The target was the plasmid replication, integration and excision activator from Nocardia.

Target sequence: MALKDLRFTVAFNEAFEKGLVLVGEIEPDTEYNQNRNAPARQKVDPVTGLRQWKATATNPAETNPKKSSIQVIFLADVAPVPSTPEVLPGMRSIVLENVTLQPKVTGQGEFKTLGWTVRATGIAGDNSGAKVPAADPGAARPARSDSKAA

Starting binder sequence: GGEEEEISEEEMKEYIEEMEKYLELFKLFRKNYGGSSSLKPKLFRRIFLEMVEAFEEFMEEVFKALKASQ

Computed backbone of the complex, before any changes:
């Protein structure tokens, strides 16, 4: 199995025991192409075929201040829209849906270290109208118990 | 190529490069094991074991490709 396709499913609370704080906006994750006069294209994840969106978040559980800011990649047809109130200007507490971690080498030379690509398919309580987490009550529950009364 | 199947020089180089990436990650996992960074020990250990399993699958793929090309 190629490393680029190797992603480890984790529970949000398992990976981020003190949650995550979204900083700023969720933006399209675009390809770097400054030198070809080509328009920027939003990256598509080759594993899922979904568009990529990038976000910056703070991980309160991280004790190393150099690692407390992380990038999250969302895999979704539309940008996730958090519903949580701002806890500070430009900052919202978020809960990620369908989290995967992918190990990667970061840095160069003697400063190489273990890093992680954090991916998710959405945010709990998303206001975008995109597909929400697995626990969707509407489609799976029949709701006709007293049709015999009429 | 066709059904004959010889591994190309490009394919061999890709397998070697991929193996080097796996080995580098294992080295960094060892370096970070028990450290104060990133993941809780149980999660770190689980991901490490899953990565070992993925590496075994990769090595089987390489072995089959080499065997097919003799």
């Amino acid at each position: 199995m190629a490393l680029k396709d190797l992603r480890f499913t984790v529970a949000f609370n398992e990976a981020f025991e003190k949650g995550l704080v979204l900083v700023g906006e969720i933006e399209p994750d675009t390809e770097y192409n400054q030198n070809r006069n080509a328009p920027a294209r939003q990256k598509v994840d080759p594993v899922t075929g979904l568009r990529q969106w990038k976000a910056t978040a703070t991980n309160p559980a991280e004790t190393n201040p150099k690692k407390s800011s992380i990038q999250v990649i969302f895999l979704a047809d539309v940008a996730p829209v958090p519903s949580t109130p701002e806890v500070l200007p430009g900052m919202r507490s978020i809960v990620l849906e369908n989290v995967t971690l992918q190990p990667k080498v970061t840095g160069q030379g003697e400063f190489k270290t273990l890093g992680w690509t954090v991916r998710a398919t959405g945010i709990a309580g998303d206001n975008s109208g995109a597909k929400v987490p697995a626990a969707d009550p509407g489609a799976a529950r029949p709701a006709r118990s007293d049709s015999k009364a009429a | 190529g066709g059904e004959e199947e010889e591994i190309s020089e490009e394919e061999m180089k890709e397998y070697i490069e991929e193996m080097e990436k796996y080995l580098e990650l294992f080295k960094l996992f060892r370096k970070n094991y028990g450290g104060s960074s990133s993941l809780k020990p149980k999660l770190f250990r689980r991901i490490f074991l899953e990565m070992v399993e993925a590496f075994e699958e990769f090595m089987e793929e390489v072995f089959k490709a080499l065997k097919a090309s003799q």

Both the structures and the effects of the mutations were inferred from computational predictions rather than measured.

## Design 1: F44N+F58V

Introducing F44N+F58V into the starting binder was predicted to impair binding. In the binder's second helix, F44 had packed against target L114, whereas N44 only grazed target W116. V58 sat more closely against target M1 than F58 had, and binder Y22 gained contact with target L6. These additions probably did not make up for placing a small polar side chain beside a hydrophobic patch.

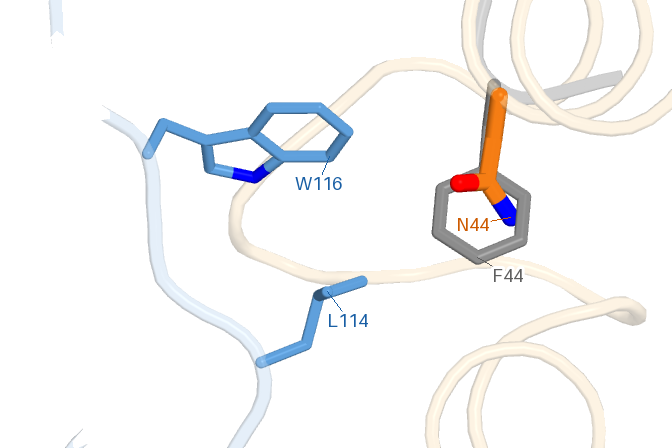
F44N beside target L114 and W116, with the old side chain in gray, the new one in orange and target residues in blue. Each close-up shows one of several predicted models, with close polar atoms joined by dashes; a bond that most other predictions lack is treated as absent in the text.

## Design 2: K31N+L43R

K31N+L43R produced a large predicted loss relative to the starting binder. Binder L43 had covered target V10, E14 and A15, but R43 retained only E14. It formed a salt bridge there while binder R46 lost its own, suggesting that nonpolar packing had been given up merely to exchange one ion pair for another. N31 also lacked the faint contacts of K31 with target E110 and K112.

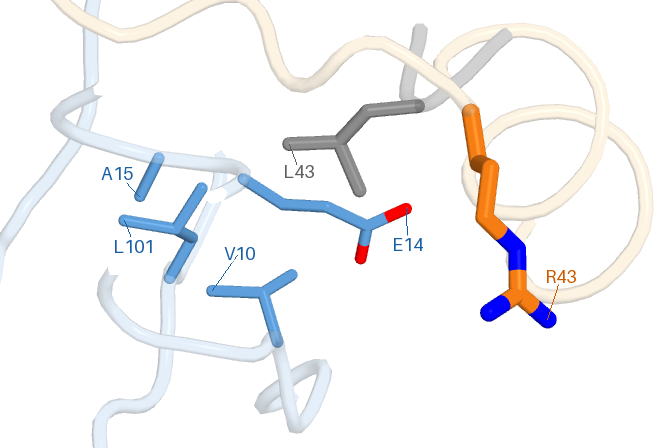
L43R with target V10, E14, A15 and L101.

## Design 3: F29I+S38I

The calculation disfavored F29I+S38I. The ring of binder F29 had spanned target P103, L114 and W116, while the smaller isoleucine reached only L114. In the binder's loop, I38 met target F16 and S37 gained a hydrogen bond to target E62. The reduced coverage at position 29 may have outweighed these gains, as may the loss of the salt bridge from binder E24 to target K112.

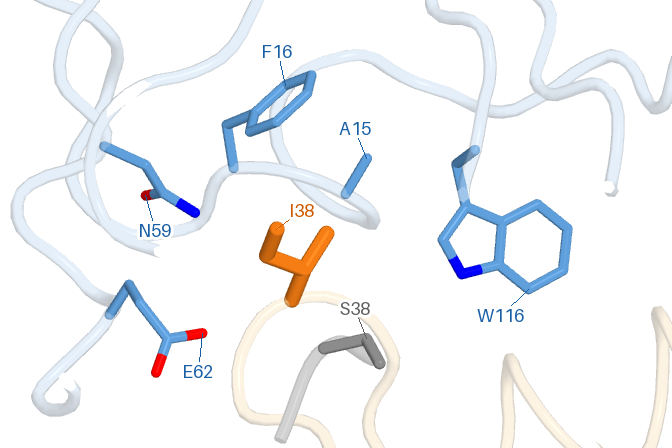
S38I near target F16, E62 and W116.

## Design 4: E18W+N32V+S38H+F44Y

E18W+N32V+S38H+F44Y was predicted to be neutral, leaving the starting binder as the best design so far. W18 lay against target K4 and L6 instead of A2 and L3, and H38 hydrogen-bonded to target K67. Both V32 and Y44 preserved contact with target L114. However, binder Y22 lost its hydrogen bond to the backbone of target M1, and binder Y22 and L25 both released target L3. The gains and losses plausibly cancelled.

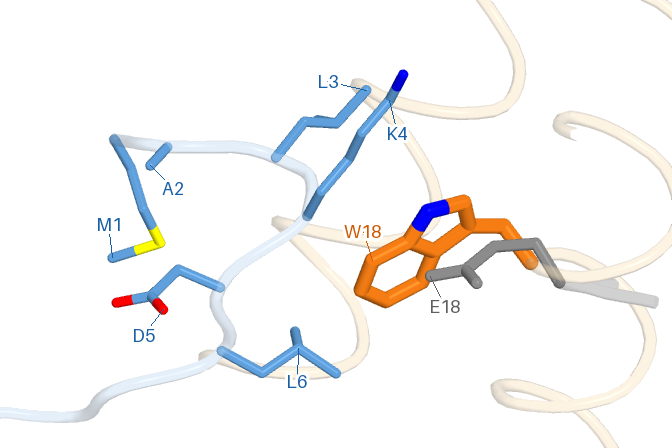
E18W alongside target residues M1 through L6.

## Design 5: E18N+N32T

E18N+N32T gave a predicted gain and became the best design so far, so both mutations were carried forward. Binder E18 had contacted target A2 and hydrogen-bonded to the L3 backbone, whereas N18 only brushed these residues. T32 likewise touched target L114 more lightly than N32 had. Target L6 gained binder Y22 as a partner and lost binder A54. With both mutated positions less engaged, the contacts did not explain the gain.

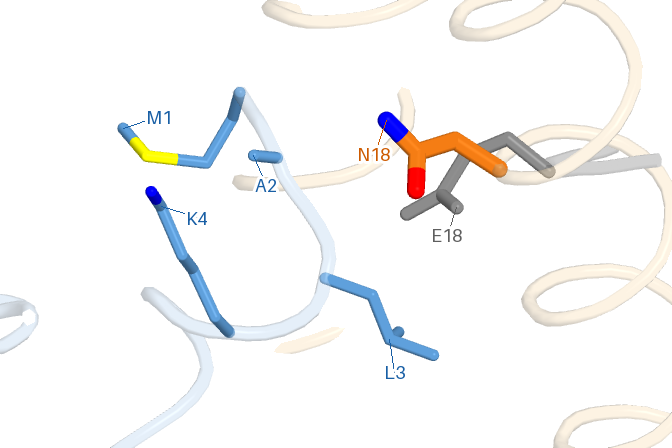
E18N next to target M1, A2, L3 and K4.

## Design 6: F29V+R46F+E50M+F58I

Added to design 5, F29V+R46F+E50M+F58I was predicted to be strongly deleterious. The binder could not be placed reliably on the target, so its new contacts were unknown. The mutations removed the F29 ring from target P103, L114 and W116, and the R46 side chain that had bonded to target E14 and the T9 backbone. Losing anchors on both helices was a plausible cause, although E50M and F58I could also have contributed.

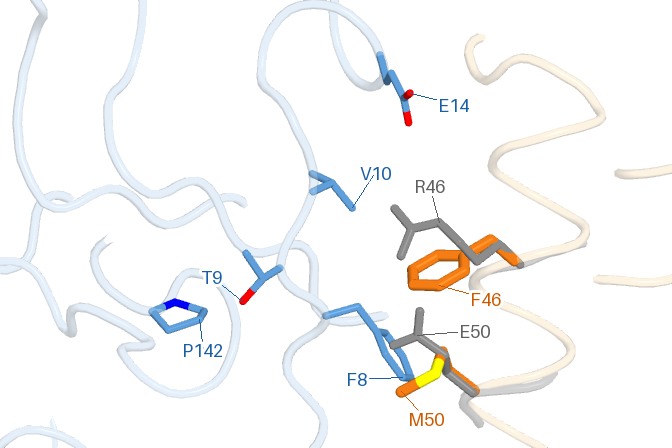
E50M and R46F with target F8, T9, V10 and E14.

## Design 7: F29Y+A54W

A large predicted loss relative to design 5 followed from F29Y+A54W. Y29 kept target L114 but lost P103 and W116, suggesting that the added hydroxyl fitted this nonpolar site poorly. W54 reached target L6 and F8, whereas A54 had contacted target R141, and binder R46 lost its hydrogen bond to the target T9 backbone. The bulky indole may have disturbed the second helix, but the two mutations were not tested separately.

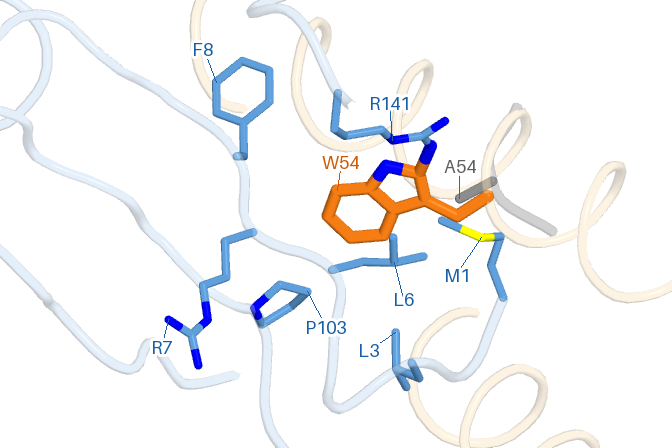
A54W among target L3, L6, F8 and R141.

## Design 8: A54L+F58H

A54L+F58H was predicted to impair binding compared with design 5. Leucine at binder position 54 exchanged contact with target R141 for packing against target F8, while H58 lost the marginal contact of F58 with target M1. The salt bridge between binder E57 and target R141 also disappeared. The new hydrophobic contact apparently did not offset the changes further along the helix.

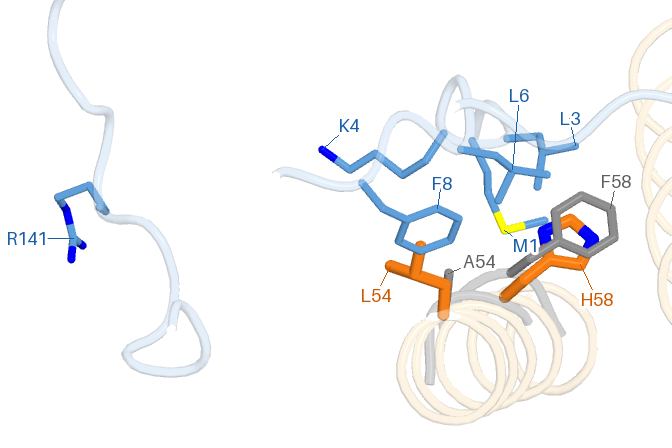
A54L and F58H near target M1, L6, F8 and R141.

## Design 9: E24D+F58N

With E24D+F58N, the calculation returned a predicted loss against design 5. D24 preserved the salt bridge to target K112 but, being one methylene shorter, no longer packed against target V105 or K112. This suggested that glutamate contributed reach as well as charge. N58 gained contacts with target L3 and K4, including a hydrogen bond to the K4 backbone, but binder E57 lost its pairing with target R141, another possible cost.

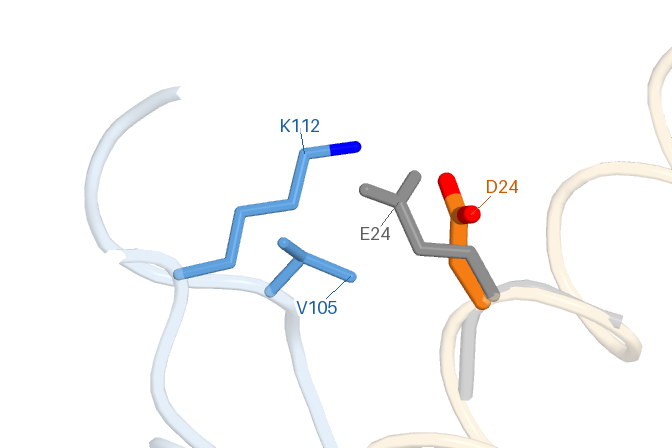
E24D beside target V105 and K112.

## Design 10: E14V+N18F+I47Y+E50L

The binder mutations E14V+N18F+I47Y+E50L were strongly disfavored by the calculation relative to design 5. F18 rested on target L3, V14 grazed the same residue, and L50 maintained contact with target F8. Y47 retained target L101 and W116 but lost F8. The binder also shifted, breaking the contacts of its L39, F44 and R46 with target L101, L114 and T9, respectively. Tyrosine may have been too large or polar for position 47, although the shift could not be assigned to one mutation.

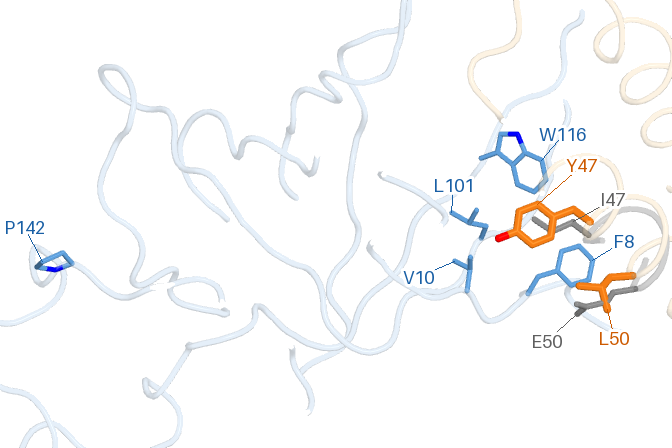
I47Y and E50L with target F8, V10, L101 and W116.

## Design 11: E24Q+L28M+F44Y+E61D

E24Q+L28M+F44Y+E61D was predicted to be deleterious, and design 5 remained the best design so far. Uncharged Q24 lost the salt bridge to target K112 and only skimmed that residue and target V105. M28 kept all the partners of L28. Y44 lost target W116 and scarcely reached L114, while D61 lacked the hydrogen bond from binder E61 to the target M1 backbone. Because F44Y had also appeared in the neutral design 4, the loss may have reflected several weakened contacts rather than the tyrosine alone.

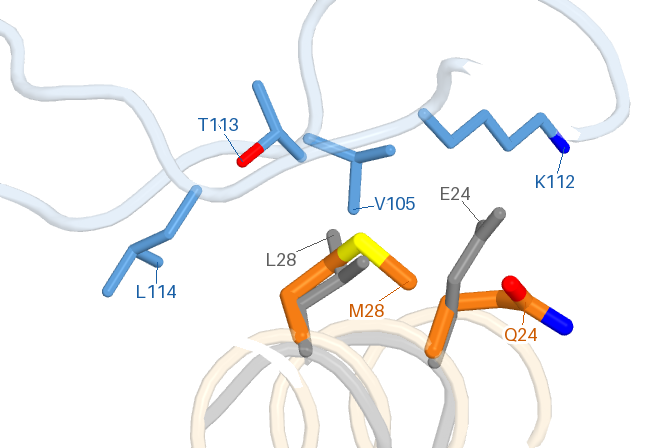
L28M and E24Q against target V105, K112, T113 and L114.

## Design 12: Y22M+K40S+I47L+M51F

Y22M+K40S+I47L+M51F was predicted to improve binding over design 5, and all four mutations were carried forward in the new best design so far. F51 contacted both target L6 and F8, where M51 had reached only F8. L47 kept target F8 and W116 and exchanged L101 for V10. Binder N18 now engaged target A2 and hydrogen-bonded to the L3 backbone, and binder L25 gained target V105.

In contrast, M22 gave up the hydrogen bond from Y22 to the target M1 backbone, and S40 lost the salt bridge from K40 to target E17. A better hydrophobic fit around target F8 plausibly outweighed these polar losses, though no single mutation could be credited.

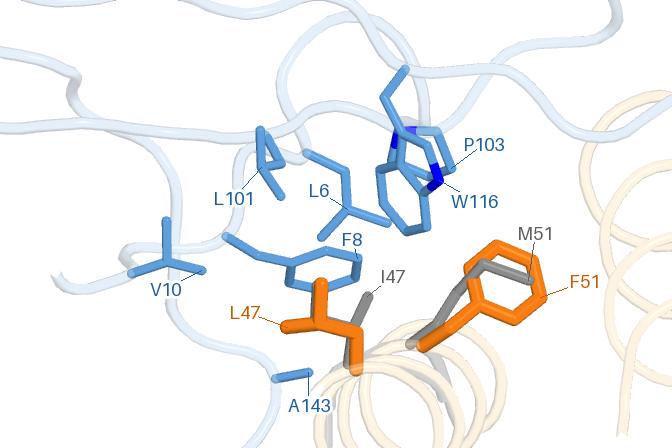
I47L and M51F among target L6, F8, V10 and W116.

## Design 13: L28A+L43F+F44L+E61D

Relative to design 12, L28A+L43F+F44L+E61D was predicted to impair binding severely. Binder L28 had spanned target V105, K112, T113 and L114, but alanine reached only L114. L44 made no stable contact, whereas F44 had also met target L114. F43 extended its position's coverage to target V10 and L101, and D61 hydrogen-bonded to the target M1 backbone. Thinner packing around target L114 probably cost more than these additions supplied.

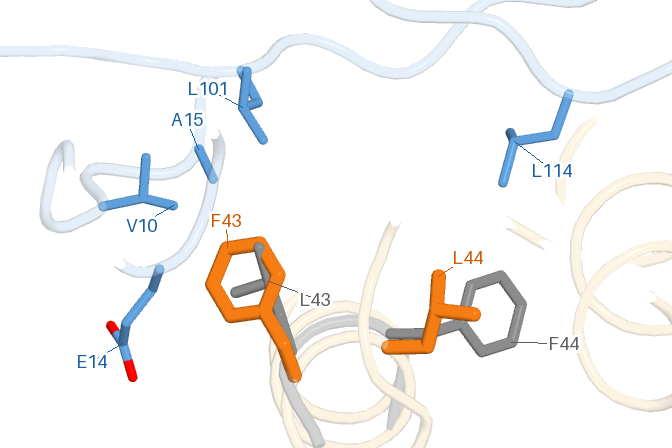
L43F and F44L with target V10, E14, A15, L101 and L114.

## Design 14: N18E+L39A+E50R+F51Y

The calculation disfavored N18E+L39A+E50R+F51Y against design 12. Binder L39 had packed against target L101 and W116, and A39 reached neither. The other mutations preserved their contacts: E18 kept the hydrogen bond to the target L3 backbone, R50 stayed on target F8, and Y51 added target P103 to L6 and F8. Shortening the loop leucine was therefore the most apparent explanation, although the altered charges or the new hydroxyl could also have mattered.

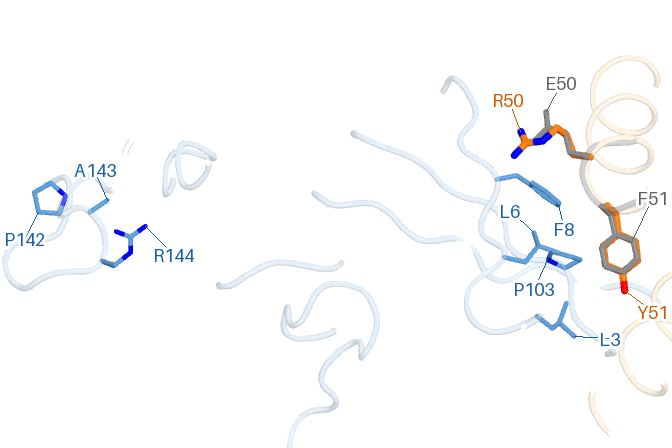
F51Y and E50R near target L6, F8, P103 and R144.

## Design 15: I7L+F44M

I7L+F44M resulted in a predicted loss compared with design 12. Binder position 7 made no persistent target contact with either side chain. M44 touched target L114 and W116 only lightly, replacing the firmer packing of F44 on L114, and binder N18 and L25 lost their contacts with target L3. Flexible methionine appeared to be a poor substitute for the aromatic ring, although an indirect effect of I7L was not excluded.

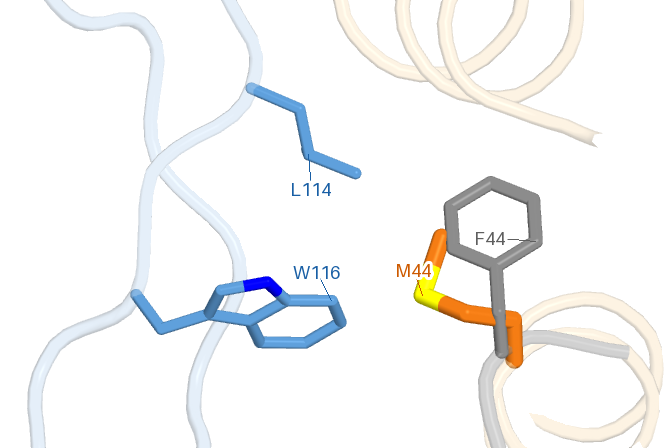
F44M beside target L114 and W116.

## Design 16: F29L+L43W+R46L+A54W

F29L+L43W+R46L+A54W was predicted to be highly deleterious relative to design 12. No dependable binding arrangement emerged, so only the former contacts could be interpreted. L29 lacked the ring that had covered target P103, L114 and W116, and L46 could not reproduce the polar bonds of arginine to target T9 and E14. The tryptophans may also have crowded target E14 and A15 at binder position 43, and target L6 at position 54.

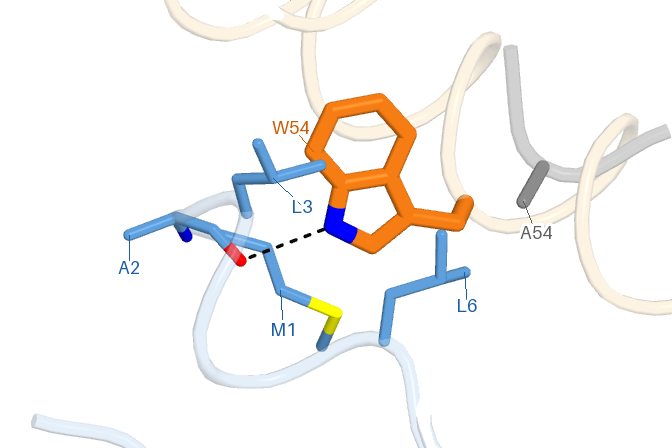
A54W with target M1, A2, L3 and L6.

## Overall best design and target preferences

Design 12 was the best overall, with a large predicted gain over the starting binder. It carried E18N+Y22M+N32T+K40S+I47L+M51F.

Final binder sequence: GGEEEEISEEEMKEYIENMEKMLELFKLFRKTYGGSSSLSPKLFRRLFLEFVEAFEEFMEEVFKALKASQ

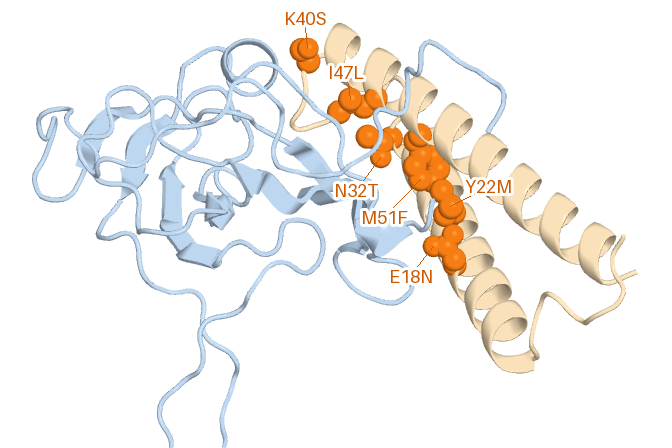
The final complex, with the target in pale blue, the binder in pale orange and side chains that differ from the start as orange spheres.

The predictions favored a hydrophobic binder face built from both helices and their connecting loop. Binder L25, L28 and aromatic F29 covered the target surface around P103, V105, L114 and W116, supported by leucine at position 39 and an aromatic ring at 44. Binder L47, F51 and a small A54 lined target L6, F8 and V10, while binder L43 met target E14 and A15. Binder E24 and R46 supplied salt bridges to target K112 and E14, and binder N18 hydrogen-bonded to the target L3 backbone. The polar bonds of binder Y22 and K40 appeared dispensable.

Because mutations were always combined, preferences at single positions remained inferences. The calculation disfavored designs that replaced binder F29, L43, R46 or F58, shortened or neutralized E24, or cut L28 or L39 to alanine. It also disfavored those with a nonaromatic residue at position 44, tyrosine at 47 or a larger residue at 54. Overall, it favored closely fitting nonpolar side chains, with the salt bridges from positions 24 and 46 intact, over added bulk.